Q: The target is the Rho-binding antiterminator from Rhodonellum, or possibly one domain of it: MTHSMKGKRKYIPINCGYYDRLEAWATTKKTCAITYKNGDSTELVSTKILDLKLLDGIEYLFGENGFLLRLDDLVSIDGIPLEMGNCTF

The starting binder is an antibody Fv: VH: QVQLVQSGAEVKKPGASVKVSCKASGYTFTDYLGHWVRQAPGQRLEWMGWIDLDNGGKRYSQKFQDRVTITRDTSTTTAYMELSSLRSEDTAVYYCALSNGWLSPSAGDIWGQGTMVTVSS VL: DIVMTQSPDSLAVSLGERATINCKSSQSLYFSQLNKNILAWYQQKPGQPPNLLIYWASTRYSGVPDRFSGSGSGTDFTLTISSLQAEDVAVYYCHQSLYRYATFGGGTKVEIK

Computed backbone of the complex, before any changes:
Amino acid sequence: MTHSMKGKRKYIPINCGYYDRLEAWATTKKTCAITYKNGDSTELVSTKILDLKLLDGIEYLFGENGFLLRLDDLVSIDGIPLEMGNCTF
Amino acid sequence: QVQLVQSGAEVKKPGASVKVSCKASGYTFTDYLGHWVRQAPGQRLEWMGWIDLDNGGKRYSQKFQDRVTITRDTSTTTAYMELSSLRSEDTAVYYCALSNGWLSPSAGDIWGQGTMVTVSS
Amino acid sequence: DIVMTQSPDSLAVSLGERATINCKSSQSLYFSQLNKNILAWYQQKPGQPPNLLIYWASTRYSGVPDRFSGSGSGTDFTLTISSLQAEDVAVYYCHQSLYRYATFGGGTKVEIK
Repeated sequence: MTHSMKGKRKYIPINCGYYDRLEAWATTKKTCAITYKNGDSTELVSTKILDLKLLDGIEYLFGENGFLLRLDDLVSIDGIPLEMGNCTF
Repeated sequence: QVQLVQSGAEVKKPGASVKVSCKASGYTFTDYLGHWVRQAPGQRLEWMGWIDLDNGGKRYSQKFQDRVTITRDTSTTTAYMELSSLRSEDTAVYYCALSNGWLSPSAGDIWGQGTMVTVSS
Repeated sequence: DIVMTQSPDSLAVSLGERATINCKSSQSLYFSQLNKNILAWYQQKPGQPPNLLIYWASTRYSGVPDRFSGSGSGTDFTLTISSLQAEDVAVYYCHQSLYRYATFGGGTKVEIK
């Protein structure tokens, strides 16, 4: 059970433009190098993004082999760092 | 027992803005997501966006992203939706709703009474 | 965006008879971590806000009469009113909130024949 799934920490939505990148990566079925937080450590996985889902305001990434991550635990994908903050116009 | 009371009906001209308020009474305002949903006459319900009432994190529907601003004030337990650059197509009843994922993982189980916004020249 | 398609658009049913409303989503609504389908049904009577009837595809919300039931999984869902009452005249909407942009179905108007 990953700490991302337990949801005890309040979720902070990621930047909507970065979410657009995630959708593009999932659509093209690109194998991505995902760097993410796991407690105090930073970890790396290589996976396709199979799905993006949301439950009660918490956004999740689903990868291969049961990989599951809250989007606010991302650090970078293919060297592109996570962007935070609300979409403004 | 949470209750949502919305501000009164508004009549606006095209190009103006409207700000609808949604006052929550009775409880744990910050435990909820606040949703805004509208319904033009005779049309389906249309989701506009949500805000986490605790931390202010939010998402807007793609359709409204460039014109809507959703905010909240935790000290008055009030959520707000402001829609700018109004058009006649924005004539609708605007609803606020609260959702708690554990009890109601949908758009909301507690709804305001609705605010009619009419946009006409 | 996830398209939610309801059928029929309107339905006339005699009092005491069964009403069946279908909803299809363009993507699966199954969320494996809860083993639930994140599909809700709302009832909206004229001049009123929507009322939640069913969540997680088949779970009745508090206070909802037993005659309302939900079923289905994945992409195909059904709301059944087992014995239609006069107070059940309303528009019924399915709704998904599993994907980035929450969407409602087009609605099904239920009337007494």

Where do they meet?

A: The site centres on the target's stretch from Asp51 to Phe62. The light chain covers Lys53, Leu54, Leu55, Tyr60 and Phe62, and reaches helical residues including Asp20 and Glu23. The heavy chain meets Asp56, Gly57, Glu59 and the loop around Pro13. Numbering is sequential along each chain, and heavy or light always marks a binder residue. Every structure and outcome here comes from a prediction model, with nothing measured in an assay.

Q: What does light R100S do to the starting design?

A: It is predicted to be very harmful. Light Arg100, in CDR-L3, forms salt bridges with the target's Asp20 and Glu23, hydrogen-bonds to the Cys16 backbone and lies against Tyr19. With serine, the model finds no convincing complex. The likely reason is that a short, neutral side chain can neither reach this acidic patch nor complement its charge.

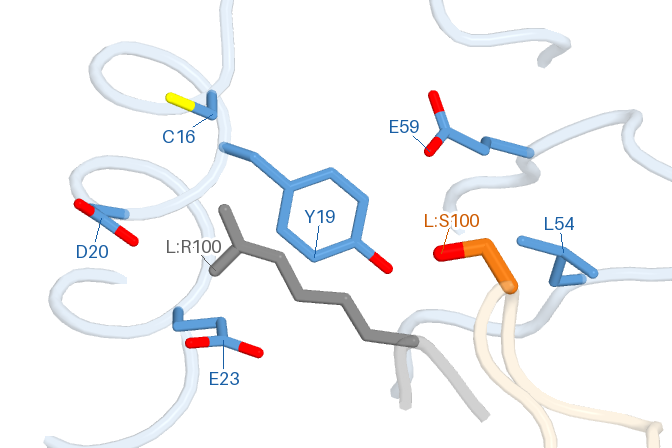
Light R100S laid onto the earlier design's pose near Cys16, Tyr19, Asp20 and Glu23, with the old side chain gray, the new one orange and target residues blue. Throughout, dashed lines are the polar contacts of just the one model drawn; a bond that most other predictions lack is treated as absent in the text.

Q: What about heavy L33N + G57A + K58H with light S97I?

A: That comes out far behind in the prediction. Originally heavy Leu33 rests against the target's Asp56 and heavy Lys58 against Asn86, while heavy Gly57 and light Ser97 only graze Pro13 and Leu54, respectively. The variant has no reliable placement, and the blame cannot be divided among the replacements.

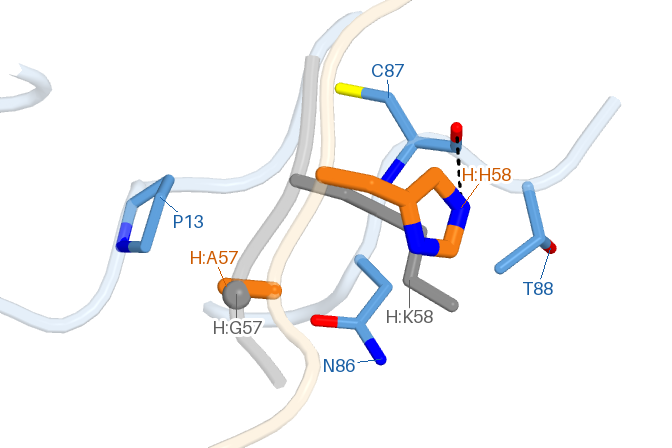
Heavy K58H and G57A near the target's Pro13, Asn86, Cys87 and Thr88.

Q: And heavy N55H with light Y30M + S97E + L98V?

A: This too is predicted to be very harmful. Heavy Asn55 hydrogen-bonds to the target's Tyr11 backbone, and the backbones of light Tyr30 and Leu98 bond to Lys53 and Leu54. Light Ser97 also sits by Leu54. Reshaping these positions could upset that bonding, but with no trustworthy pose the cause stays open.

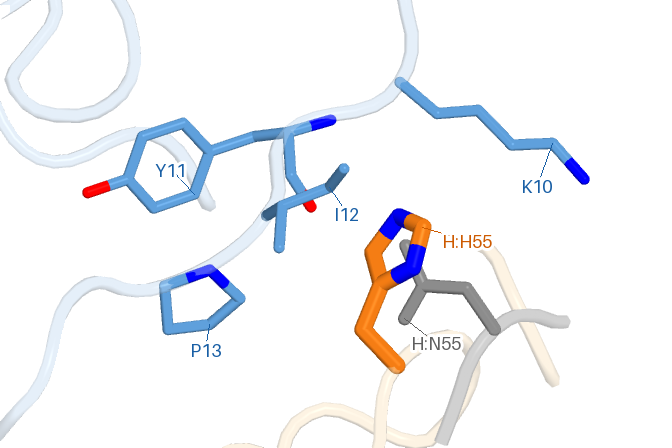
Heavy N55H beside the target's loop from Lys10 to Pro13.

Q: How does heavy L33R fare alone?

A: It falls far behind the starting design in the prediction. Swapping this CDR-H1 leucine for arginine might seem to offer the target's Asp56 a salt bridge, yet the model can no longer place the binder with confidence. Perhaps the space suits a compact, nonpolar side chain.

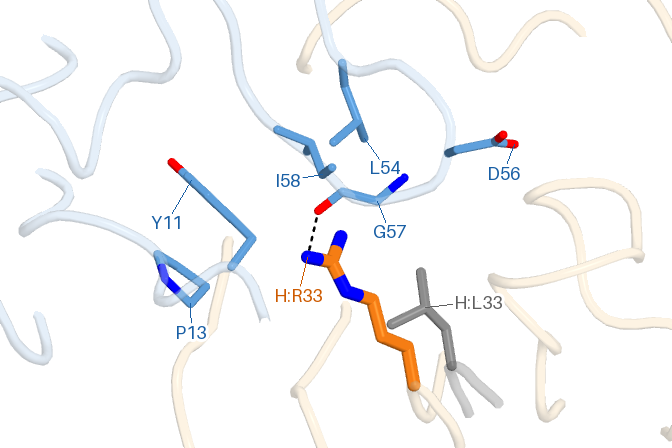
Heavy L33R near the target's Asp56, Gly57 and Ile58.

Q: What happens with heavy S106G?

A: It is predicted to be helpful and becomes the best design so far. Heavy Ser106, in CDR-H3, has no lasting contact with the target, whereas the glycine's backbone hydrogen-bonds to Asp56. Glycine allows backbone angles that other residues disfavor, which may let the loop make that bond. The gain comes despite heavy Asp54 losing touch with Lys10.

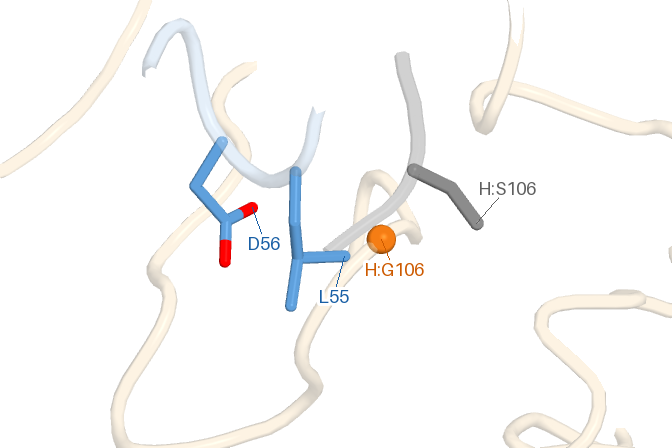
Heavy S106G beside the target's Leu55 and Asp56.

Q: Building on that, what of heavy D52N + G108F with light S32F + Q33N?

A: The set is predicted to be harmless but no improvement, so it is not kept. Heavy position 52 and light position 32 give up faint contacts with the target's Tyr11 and Phe62, and heavy position 108 stays out of contact. Light Asn33 meets Leu68 as the glutamine does, and heavy Leu33 gains a contact with the target's Gly57. These small shifts seem to matter little overall.

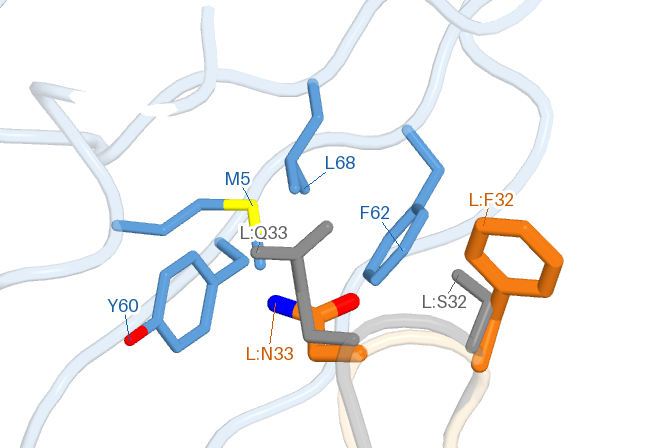
Light Q33N and S32F near the target's Met5, Tyr60, Phe62 and Leu68.

Q: What does the step to heavy L33Q give?

A: It is predicted to do great harm. Leucine's contact with the target's Asp56 gives way to no dependable pose at all. Glutamine is uncharged and close to leucine in size, so its polarity or unbranched shape may be the trouble.

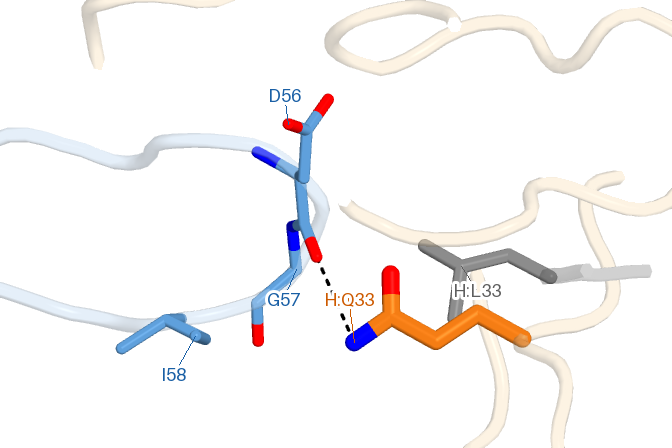
Heavy L33Q near the target's Asp56, Gly57 and Ile58.

Q: And heavy L33Y?

A: Tyrosine also comes out far behind in the prediction, with no credible complex. Arginine, glutamine and tyrosine all fail to stand in for leucine against the target's Asp56. Each is longer and carries a polar group, suggesting a snug space that favors a compact hydrocarbon.

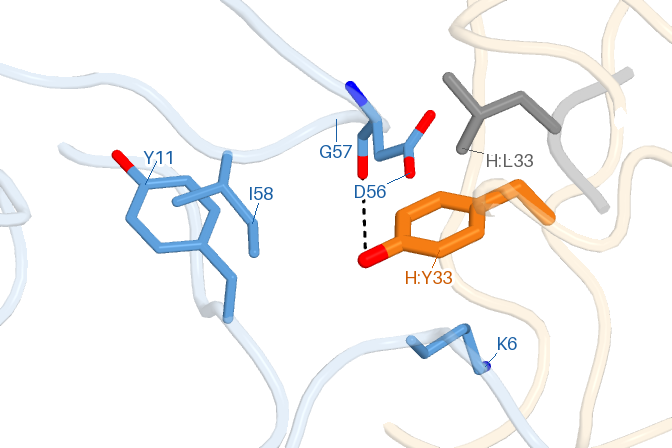
Heavy L33Y near the target's Tyr11, Asp56, Gly57 and Ile58.

Q: How about heavy D52N + G101Q with light Q33N + Y99F?

A: The combination is predicted to be strongly harmful, and its pose is unresolved. Heavy D52N and light Q33N were tolerated in an earlier set, so suspicion leans toward the others. Heavy Gly101 brushes the target's Asp56, and light Tyr99 lies along Lys53. Added bulk at the first or a lost hydroxyl at the second could matter, but neither is tested alone.

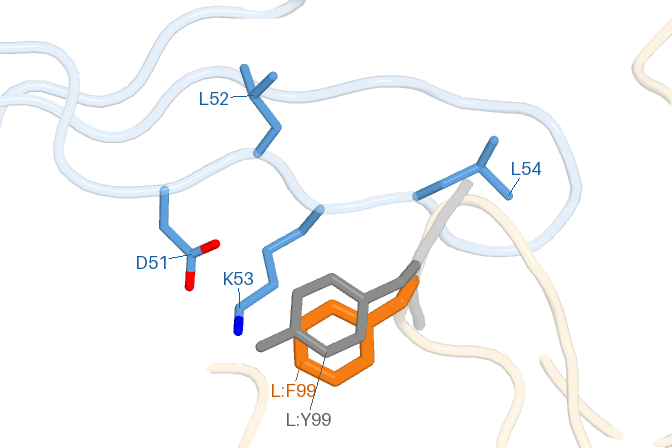
Light Y99F beside the target's strand from Asp51 to Leu54.

Q: What does light Q33P do?

A: It comes out ahead in the prediction and is carried forward with heavy S106G. In the design it replaces, this CDR-L1 glutamine contacts only the target's Leu68, while proline nestles against Met5, Phe62 and Leu68. Its nonpolar ring plausibly suits that hydrophobic patch and may steady the loop. Elsewhere, heavy Asp52 gains a salt bridge with Lys10.

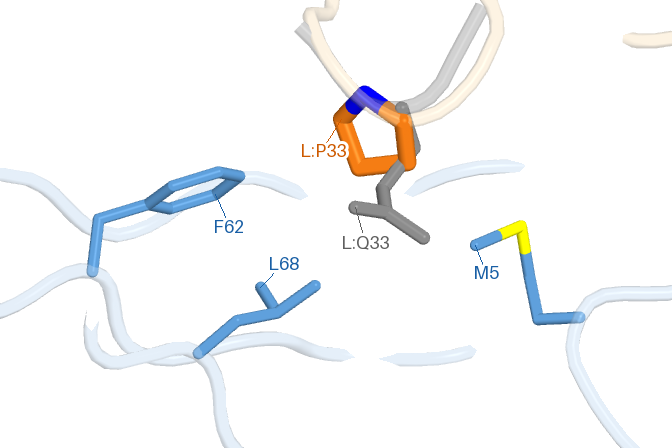
Light Q33P with the target's Met5, Phe62 and Leu68.

Q: And light P33V at that same position?

A: Valine is predicted to be harmful, so proline stays. It keeps the contacts with the target's Phe62 and Leu68 but loses Met5. Since both residues are nonpolar, proline's advantage probably lies in its ring shape or its restraint of the backbone.

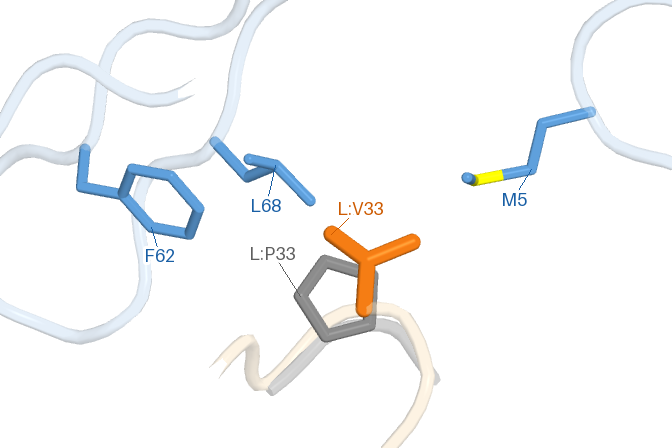
Light P33V with the target's Met5, Phe62 and Leu68.

Q: What about heavy N100S + G101D + G108F with light L98I?

A: Together they are predicted to be helpful, and all enter the best design so far. Heavy Ser100 newly skims the target's Asp56, and heavy Asp101 presses against it where glycine only grazed. Heavy Phe108 stays off the target. Light Ile98 preserves leucine's contact with Lys53 and backbone bond to Leu54. A closer CDR-H3 fit may contribute, but adjacent aspartates would usually repel, so the contacts do not fully explain the gain, and no single replacement can take the credit.

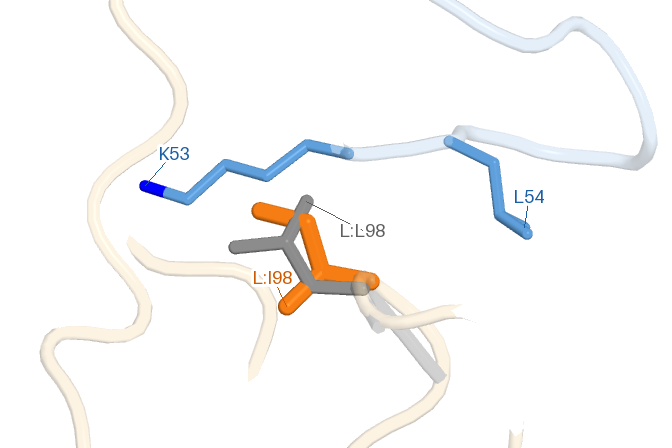
Light L98I beside the target's Lys53 and Leu54.

Q: How does heavy S100I + P105V with light F31V + S97T fare?

A: The prediction puts it far behind, without a settled pose. Heavy Ser100, heavy Pro105 and light Ser97 touch the target only lightly, but light Phe31 fits among Lys53, Leu55, Tyr60 and Phe62. Shrinking that ring to valine is a plausible cause, though this step does not isolate it.

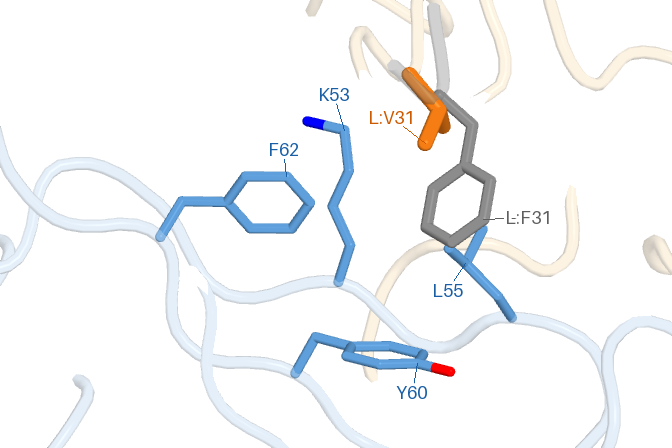
Light F31V near the target's Lys53, Leu55, Tyr60 and Phe62.

Q: What is the effect of light Y99R?

A: It is predicted to be harmful. Arginine gains a salt bridge with the target's Asp51 and a hydrogen bond to the Leu52 backbone, but gives up tyrosine's contact with Lys53. An aromatic ring along that lysine may be worth more than the new polar bonds, which must compete with water.

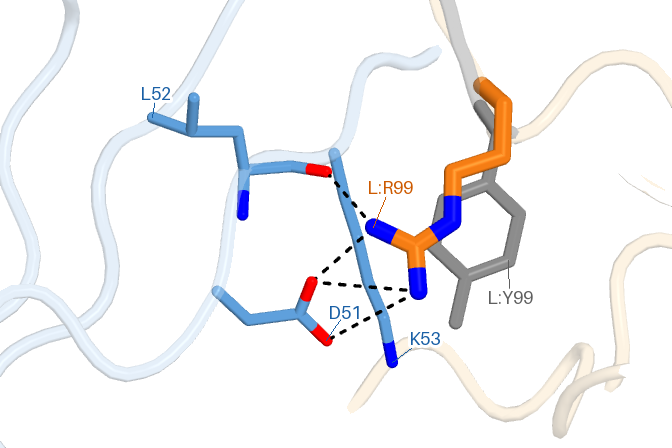
Light Y99R near the target's Asp51, Leu52 and Lys53.

Q: And light S97R?

A: That comes out a long way behind in the prediction. Serine just brushes the target's Leu54, while arginine forms a salt bridge with Asp56. The new contact does not explain the loss. Possibly arginine crowds the heavy chain residues already gathered around Asp56.

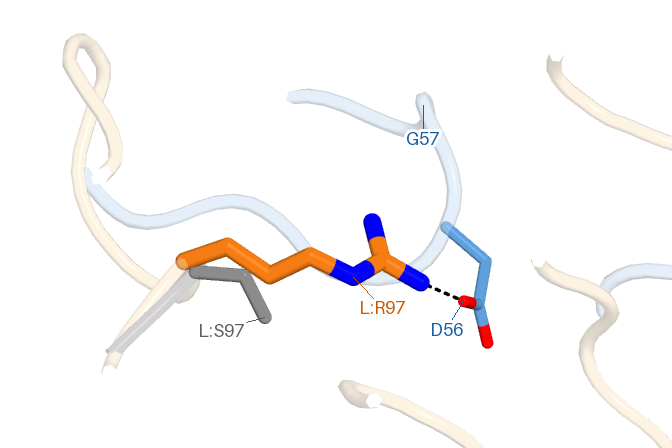
Light S97R near the target's Asp56 and Gly57.

Q: What does heavy D54E change?

A: It is predicted to be harmless, with no gain, and is not kept. In the best design so far, this CDR-H2 aspartate again lies against the target's Lys10 and forms a salt bridge with it. Glutamate keeps the contact without the bridge, suggesting that this pairing contributes little.

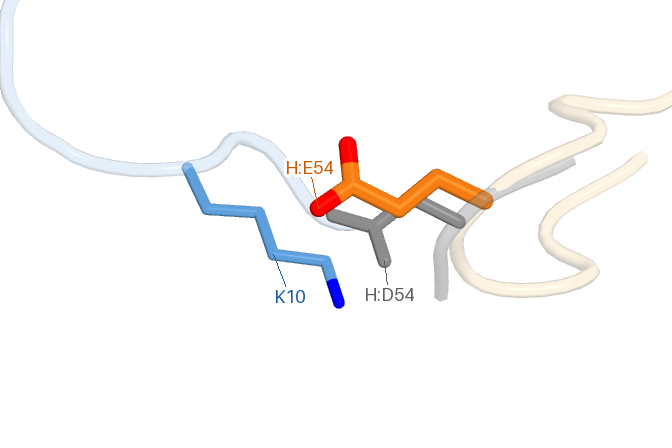
Heavy D54E beside the target's Lys10.

Q: What of heavy W102T with light Y30F + Y61A + I98L?

A: The set comes out about level in the prediction and is left aside. Heavy Trp102 loses only a glancing contact with the target's Thr2, and light position 61 is off the interface either way. Light Phe30 and Leu98 retain the bonds to Lys53 and Leu54, probably because these use the backbone and the side chains remain similar. Heavy Lys58 also regains its contact with Asn86.

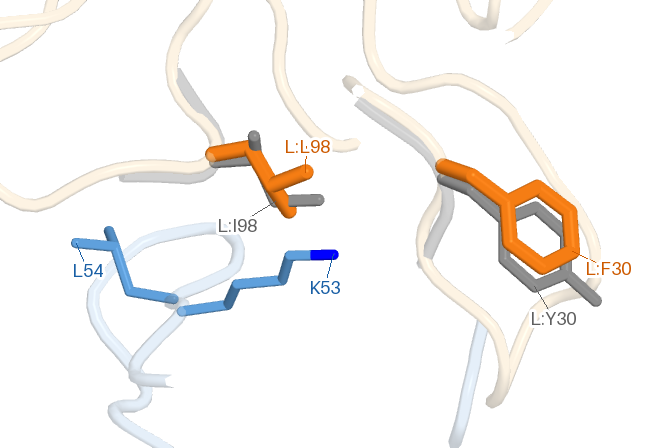
Light I98L and Y30F beside the target's Lys53 and Leu54.

Q: And light F31Q?

A: It is predicted to be severely harmful. Phenylalanine's contacts with the target's Lys53, Leu55, Tyr60 and Phe62 give way to a complex the model cannot settle on. A flexible, polar glutamine presumably cannot fill this largely hydrophobic surface as a flat ring does.

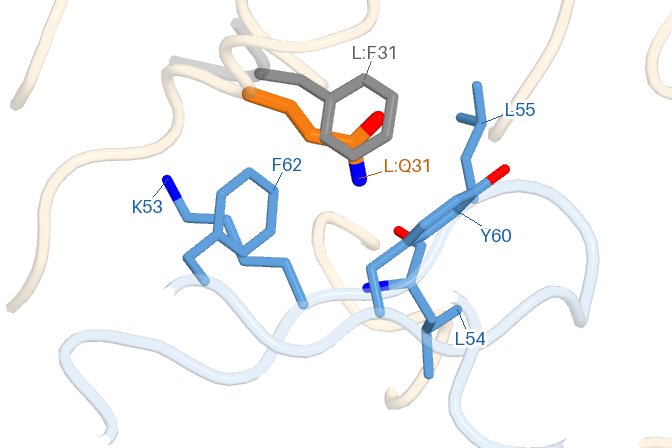
Light F31Q laid onto the earlier design's pose near the target's Lys53, Leu55, Tyr60 and Phe62.

Q: Which design is best overall?

A: The one carrying heavy N100S + G101D + S106G + G108F and light Q33P + L98I. It comes out far ahead of the start in the prediction, with a confidently modelled interface.

Its sequence is: VH: QVQLVQSGAEVKKPGASVKVSCKASGYTFTDYLGHWVRQAPGQRLEWMGWIDLDNGGKRYSQKFQDRVTITRDTSTTTAYMELSSLRSEDTAVYYCALSSDWLSPGAFDIWGQGTMVTVSS VL: DIVMTQSPDSLAVSLGERATINCKSSQSLYFSPLNKNILAWYQQKPGQPPNLLIYWASTRYSGVPDRFSGSGSGTDFTLTISSLQAEDVAVYYCHQSIYRYATFGGGTKVEIK

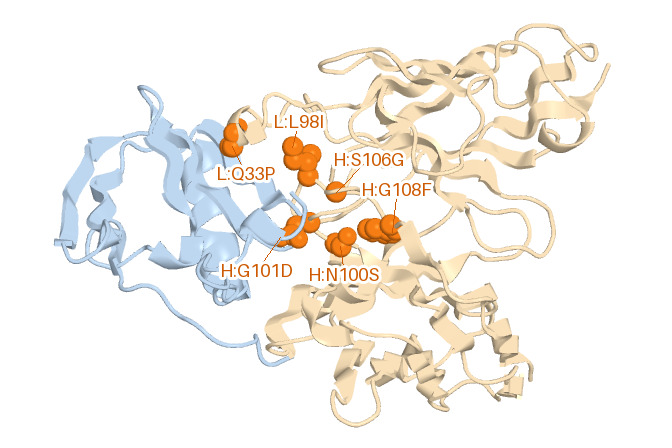
The whole final complex, with the target pale blue, the binder pale orange and side chains that differ from the start as orange spheres.

Q: What does this target want from a binder?

A: The predictions favor a long, positive side chain at light Arg100 for the target's Asp20 and Glu23, an aromatic ring at light Phe31 for the surface around Leu55 and Tyr60, and compact, nonpolar heavy Leu33 beside Asp56. They also favor proline at light position 33 against Phe62 and Leu68, glycine at heavy position 106 for its backbone bond to Asp56, and light Tyr99 along Lys53.

Light positions 30 and 98 hold the target's strand through backbone bonds and appear to accept similar side chains. Heavy Trp50, Asn55 and Arg59 engage the loop around Pro13, though none is tested alone.

The predictions argue against shortening light Arg100, making light Phe31 polar, or putting longer, polar residues at heavy position 33. They also warn against chasing salt bridges: arginine makes one at light position 97 or 99, yet comes out behind at both.